# Designing a minibinder against an OmpR family response regulator

The target is a DNA-binding response regulator of the OmpR family, from Alphaproteobacteria.

Target sequence: MASNQRILLVEDDVLIGMMLADMFDALDLPEPAQATSNEEALALIAAEPLAGALVDINLGDEKGWPVADALAAKNIPFAFTSGGGDVIPPAHAHRKLITKPFRISDIEAALEEFGV

Starting binder sequence: DRELASLFYYLKEYAEQGDIEEFLKLLLRMRDKLKAEAKKGDKEAKKYLAYVELAIEMAKEIIKANQ

Folding the sequences together gives this model.
Amino acid sequence: MASNQRILLVEDDVLIGMMLADMFDALDLPEPAQATSNEEALALIAAEPLAGALVDINLGDEKGWPVADALAAKNIPFAFTSGGGDVIPPAHAHRKLITKPFRISDIEAALEEFGV
Amino acid sequence: DRELASLFYYLKEYAEQGDIEEFLKLLLRMRDKLKAEAKKGDKEAKKYLAYVELAIEMAKEIIKANQ
């Protein structure tokens, strides 16, 4: 079990972010690192060893593309989360997409793909 | 507000998919954590606790109506 590598959750809705963290708790997983903006997420990517990430495509008025680019550059596996209807850039078209609302099984499947 | 709207969107979607009991379990976990934070005086936790408690009551009514 990787003791110092966390999963990053990038979600700007506070209650949804709490729900995601509670799904990790329900799975007996370490508490994830959480960010609510591109800026916060980029800072965590730079500062912490991350085993993977779940990245909301829509972060308020912004898209999560800068976060996706940074994760890809570091070879950190990630999946997008989306409410639907998003067009994903070709550079990230191969990434897993989890459609909201999230299920615990979606989290499990994503983490399995990450190798965690 | 946005957080309340998103919470009830999740409630609605889980109910429509027949998974409202799973959602209730998640809500109860959120409530327990929010209660602990609200007890420490966290004002946002008090607000979100009220939202989650409302969602719990609605989830229970949906489950009752489906029986």

All structures and outcomes here are computed predictions that have not been checked by experiment.

1. What happens when the binder takes D19Q and L34E in helix 2, plus Y51W in helix 3? The combination is predicted to be damaging, so the starting sequence remains the working design. Position 19 trades its salt bridge with target R103 for a hydrogen bond, E34 replaces a hydrophobic contact on target M18 with a charged side chain, and W51 still meets target L15. Either change in charge could be costly, but neither is tested alone.

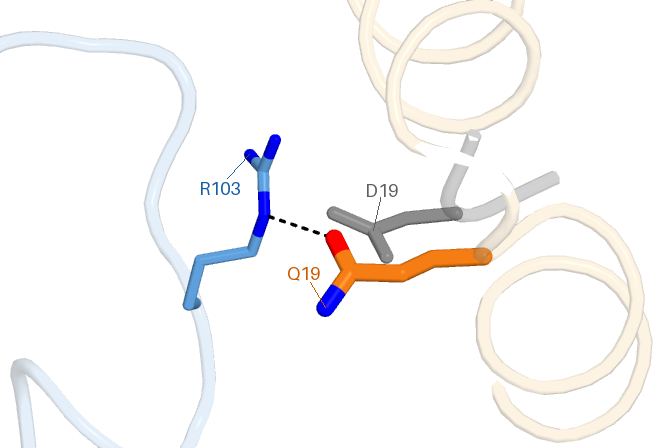
D19Q beside target R103, with the old side chain in gray, the new one in orange and the target in blue. In every panel, a dashed line is a polar contact in that particular model; only those that persist from model to model count as bonds in the text.

2. How does R2K in helix 1 fare alongside D19H and R29K in helix 2? This variant is superior by the score and becomes the working design. The lysines preserve the salt bridges to target D12 and D25, while the packing of position 29 shifts from target D25 and A26 to D22. H19 hydrogen-bonds to target R103 in place of a salt bridge, and binder M30 and K33 gain contact with target M18. The credit belongs to the set as a whole.

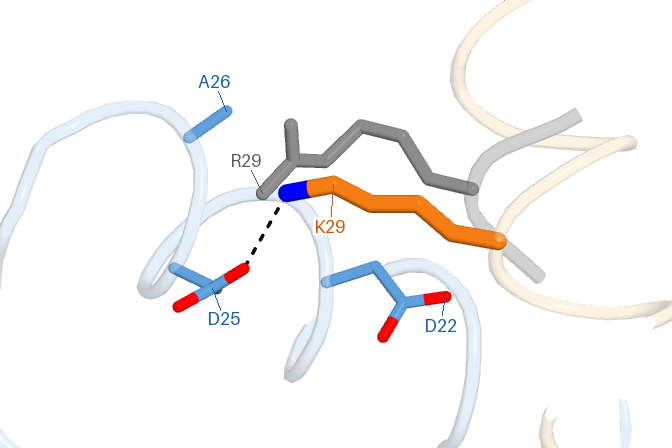
R29K with target D22, D25 and A26.

3. What does Y9F do in helix 1? It is predicted to be tolerated, with no clear gain, and is not kept. Either ring rests on target P101, suggesting that the hydroxyl adds little.

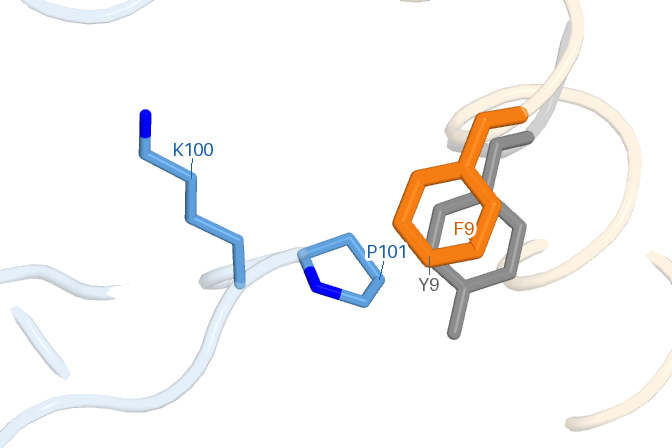
Y9F near target K100 and P101.

4. How does the design respond to Y14D in helix 1? The result is far inferior by the score. Tyrosine lies against target R103 and hydrogen-bonds to the backbone of target F102. Aspartate gives up both for a salt bridge with R103, which apparently cannot make up for them.

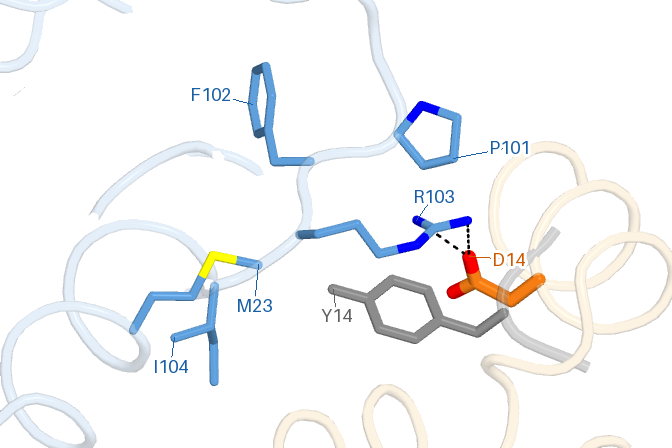
Y14D with target P101, F102 and R103.

5. What about L26V in helix 2? This substitution is predicted to be very damaging. Leucine sits against target D22 and M23, whereas valine only grazes target M19 and D22. Both are hydrophobic, so the likely problem is valine's shorter reach.

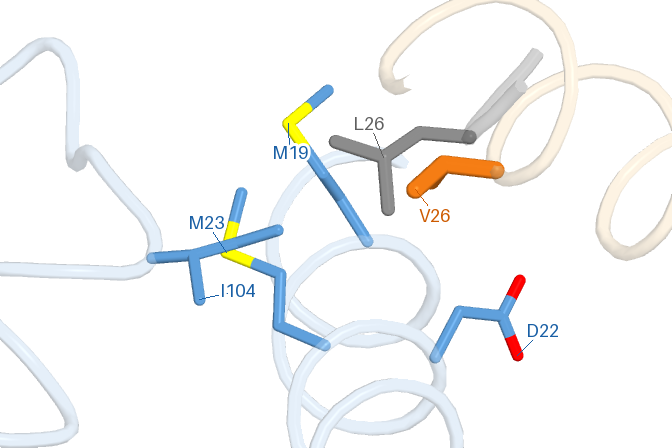
L26V facing target M19, D22 and M23.

6. What follows from Y10S in helix 1? By the score, the variant is far inferior. The tyrosine ring spans a hydrophobic patch made of target I16, M19, P101 and F102. Serine just brushes P101, probably leaving much of that surface uncovered.

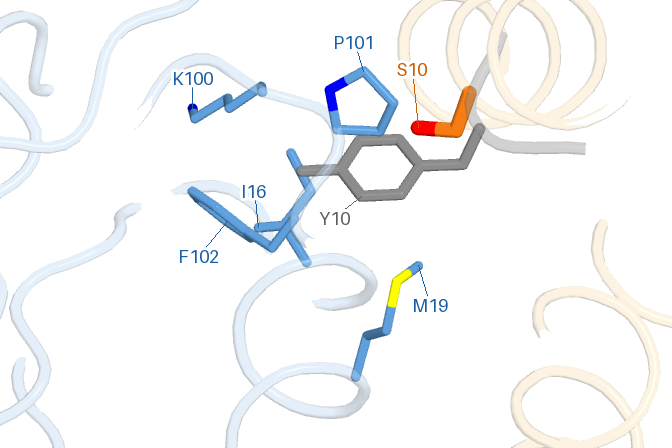
Y10S among target I16, M19, P101 and F102.

7. What does a negative charge do in helix 2, through H19E? It is predicted to be tolerated, but offers no clear gain, so H19 stays. A salt bridge to target R103 replaces histidine's hydrogen bond and packing, and the two arrangements seem to be of similar worth.

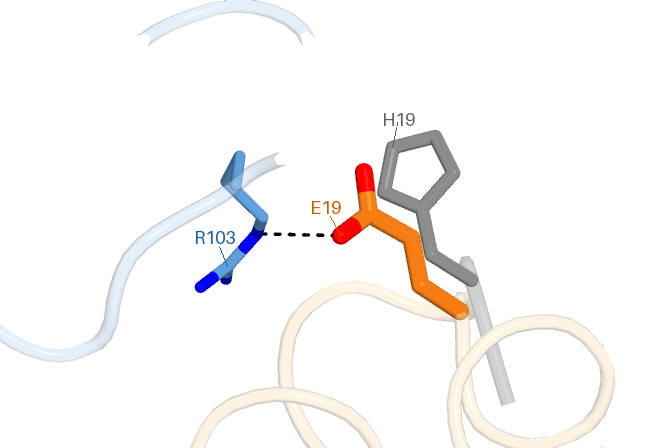
H19E beside target R103.

8. How do K2H, Y10F and H19R behave together? They are inferior by the score, and the working design stands. H2 loses the salt bridge to target D12, while F10 keeps tyrosine's contacts and adds target K100. R19 hydrogen-bonds to the backbone of target F102 but puts a positive charge near target R103. Repulsion is a plausible cost, though this variant cannot separate the three effects.

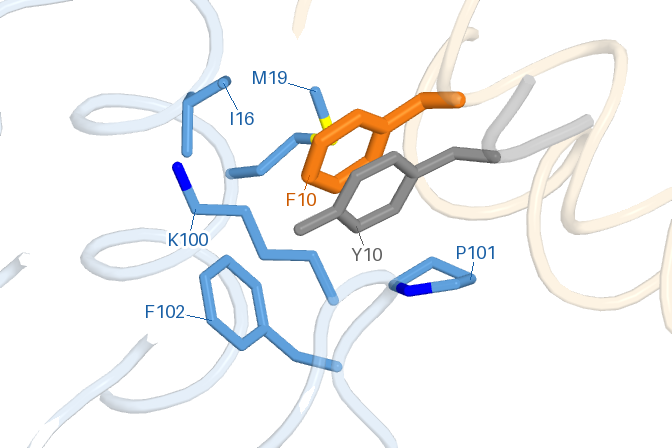
Y10F with target I16, M19, K100, P101 and F102.

9. What comes of pairing Y10V in helix 1 with E22L and L26Y in helix 2? The set is predicted to be severely damaging. In the working design, Y10 covers the patch around target M19, E22 touches target I104, and L26 meets target D22 and M23. The variant cannot be placed reliably on the target, so its contacts offer no explanation.

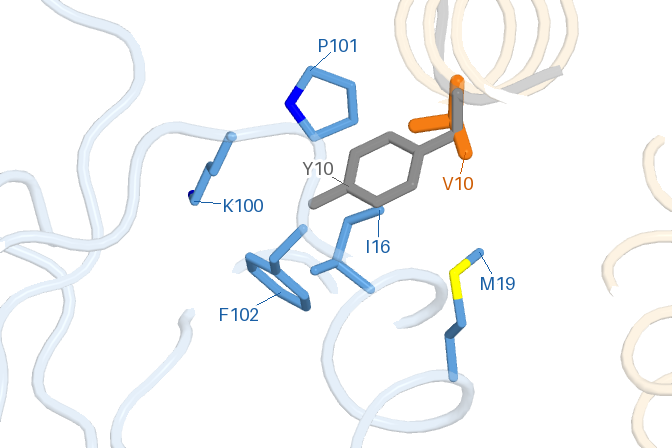
Y10V laid onto the earlier design's pose, near target I16, M19, P101 and F102.

10. What is the effect of K2A, at the start of helix 1? The variant is about level by the score, and K2 is retained. Alanine gives up the salt bridge to target D12 and hardly reaches target D13, which suggests that this bridge contributes little.

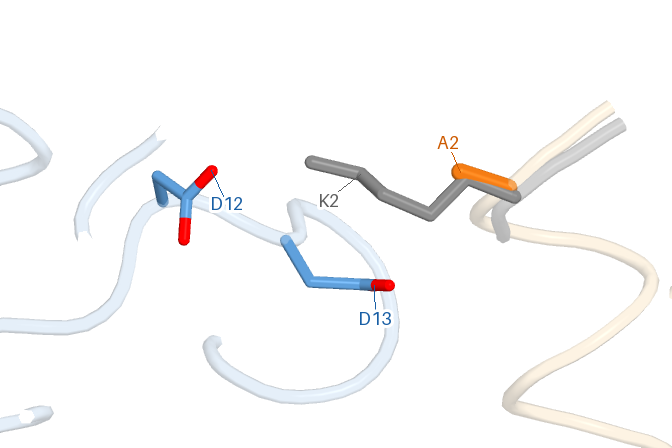
K2A near target D12 and D13.

11. How does a larger aromatic ring fare in Y14W? It is predicted to be highly damaging. Tryptophan keeps contact with target R103 and reaches target M23, but loses the hydrogen bond to the backbone of target F102. Aspartate loses that bond too, pointing to a need for tyrosine's particular reach and geometry.

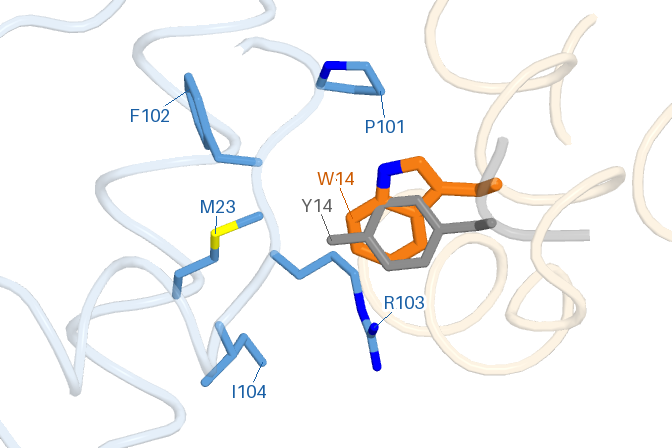
Y14W with target M23, F102 and R103.

12. What does the charge reversal E3K do in helix 1? The variant is far inferior by the score. Glutamate lies against target L15, close to the like charge of target D13, so lysine might seem a natural fit. Yet K3 touches D13 and leaves L15, while binder S6 loses its hold on target D13 and I16, and binder K2 its bridge to target D12. The cost may come from unsettling this end of the helix.

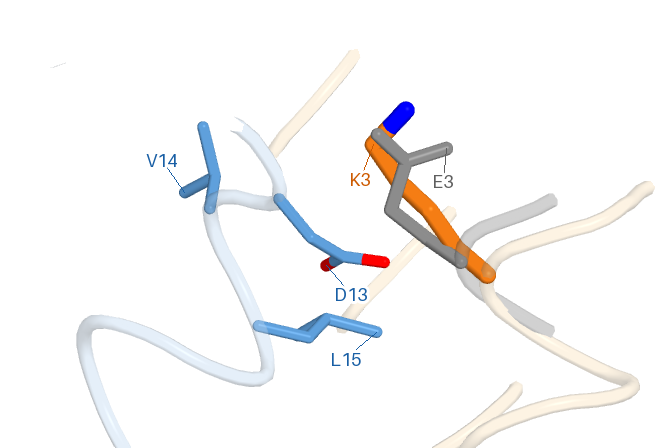
E3K beside target D13, V14 and L15.

13. What happens with one substitution in each helix, Y10E, L26V and Y48L? Together they are predicted to be very damaging, and no dependable bound arrangement emerges. The variant removes the rings that cover target I16 and M19 (Y10) and target V14 and L15 (Y48). L26V is already costly alone, and the share of the others is unknown.

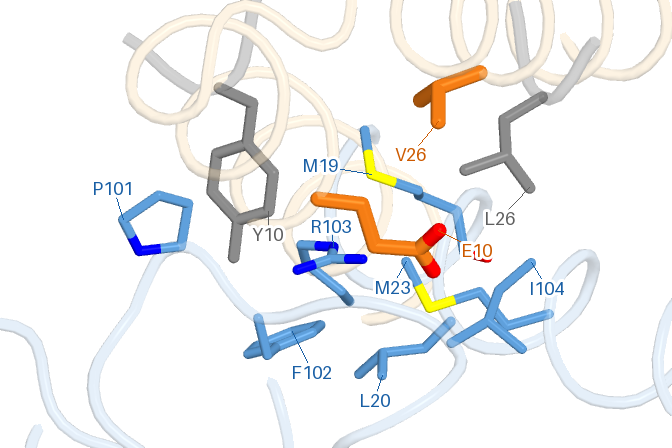
Y10E and L26V laid onto the earlier design's pose, near target M19, M23, P101 and F102.

14. How does K33R in helix 2 compare? It is predicted to be tolerated, with little change, and is not carried forward. Arginine keeps the salt bridge to target D22 and the contact with target M18. Its added hydrogen bond to the M18 backbone brings no evident benefit.

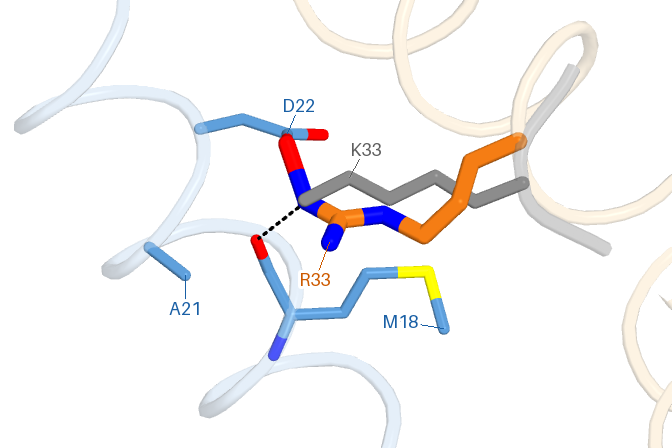
K33R with target M18, A21 and D22.

15. What about L7M and Y9F in helix 1, with K29I in helix 2? This variant is inferior by the score. M7 still meets target L15, but F9 no longer holds steadily to target P101, and I29 loses the salt bridge to target D25. Since Y9F alone is tolerated, suspicion falls on the other two or on the combination.

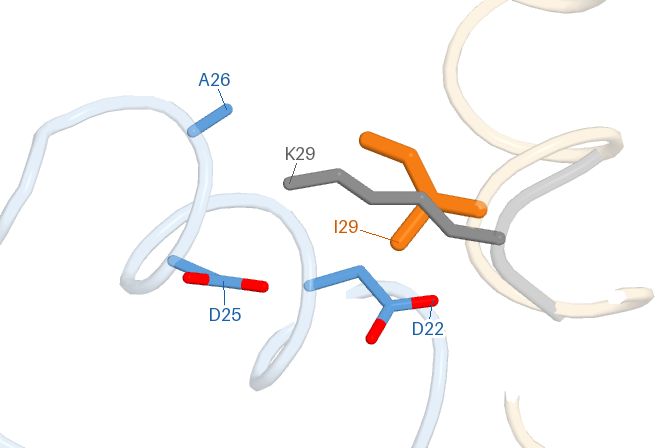
K29I near target D22, D25 and A26.

16. How do K29R and L34K in helix 2 combine with Y48Q in helix 3? The result is predicted to be strongly damaging. R29 keeps the bridge to target D25, K34 sets a charged side chain against target M18, and Q48 retains target L15 but loses V14. Binder L7 also parts from L15. Poorer hydrophobic coverage is a reasonable explanation, though no single substitution can be blamed.

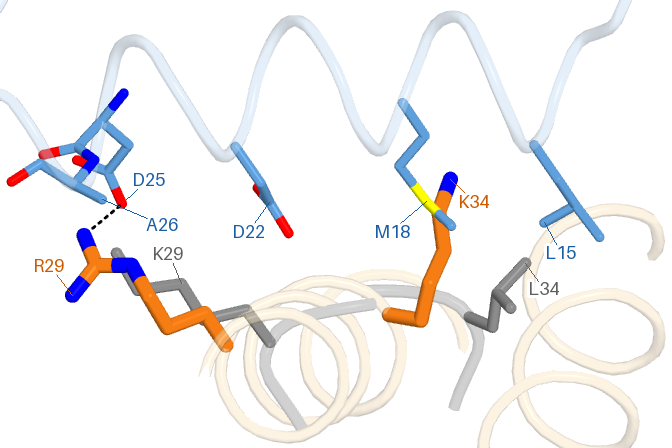
K29R and L34K with target L15, M18, D22, D25 and A26.

17. What does Y10F do by itself? It is predicted to be advantageous and joins the working design. Phenylalanine keeps the contacts with target I16, M19, P101 and F102 and adds K100, while binder E3 gains a hydrogen bond to the backbone of target V14. This largely nonpolar patch seems to prefer a ring without a hydroxyl. The setback in variant 8 therefore probably comes from the accompanying K2H or H19R.

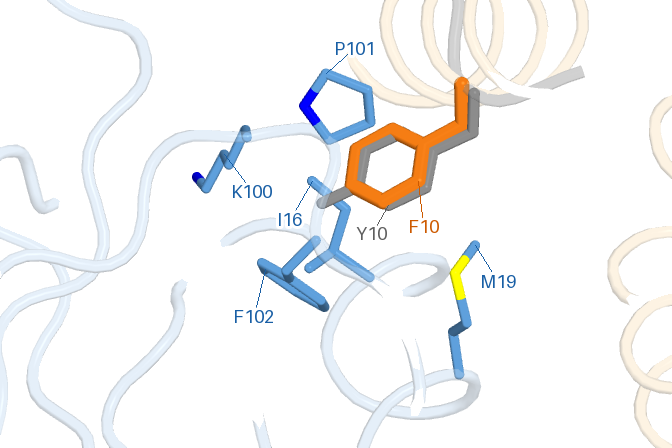
Y10F among target I16, M19, K100, P101 and F102.

The best design overall carries R2K, Y10F, D19H and R29K. It is far superior to the start by the score, and its interface is predicted with confidence.

Final sequence: DKELASLFYFLKEYAEQGHIEEFLKLLLKMRDKLKAEAKKGDKEAKKYLAYVELAIEMAKEIIKANQ

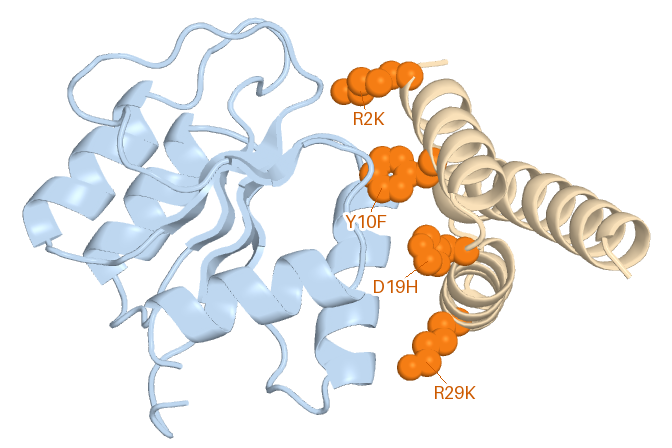
The final complex, with the target in pale blue, the binder in pale orange and the side chains that differ from the start as orange spheres.

For this target, the predictions favor an interface carried by binder positions 3, 10, 14 and 26. Position 10 wants an aromatic ring, preferably phenylalanine, over target I16, M19, P101 and F102. Position 14 wants tyrosine to reach the backbone of target F102, and position 26 wants leucine's reach toward target M23. At position 3, glutamate is preferred to lysine despite the nearby target D13.

There is more freedom elsewhere in the binder: lysine or alanine at 2, tyrosine or phenylalanine at 9, histidine or glutamate at 19, and lysine or arginine at 33. Combined substitutions suggest, less firmly, keeping a positive charge at 29 for target D25, leucine at 34 for target M18, and tyrosine at 48 for target V14 and L15.

The predictions argue against shrinking the central hydrophobic side chains or trading a well-placed ring for a salt bridge. More tentatively, they discourage charged side chains on target M18 and a positive charge beside target R103.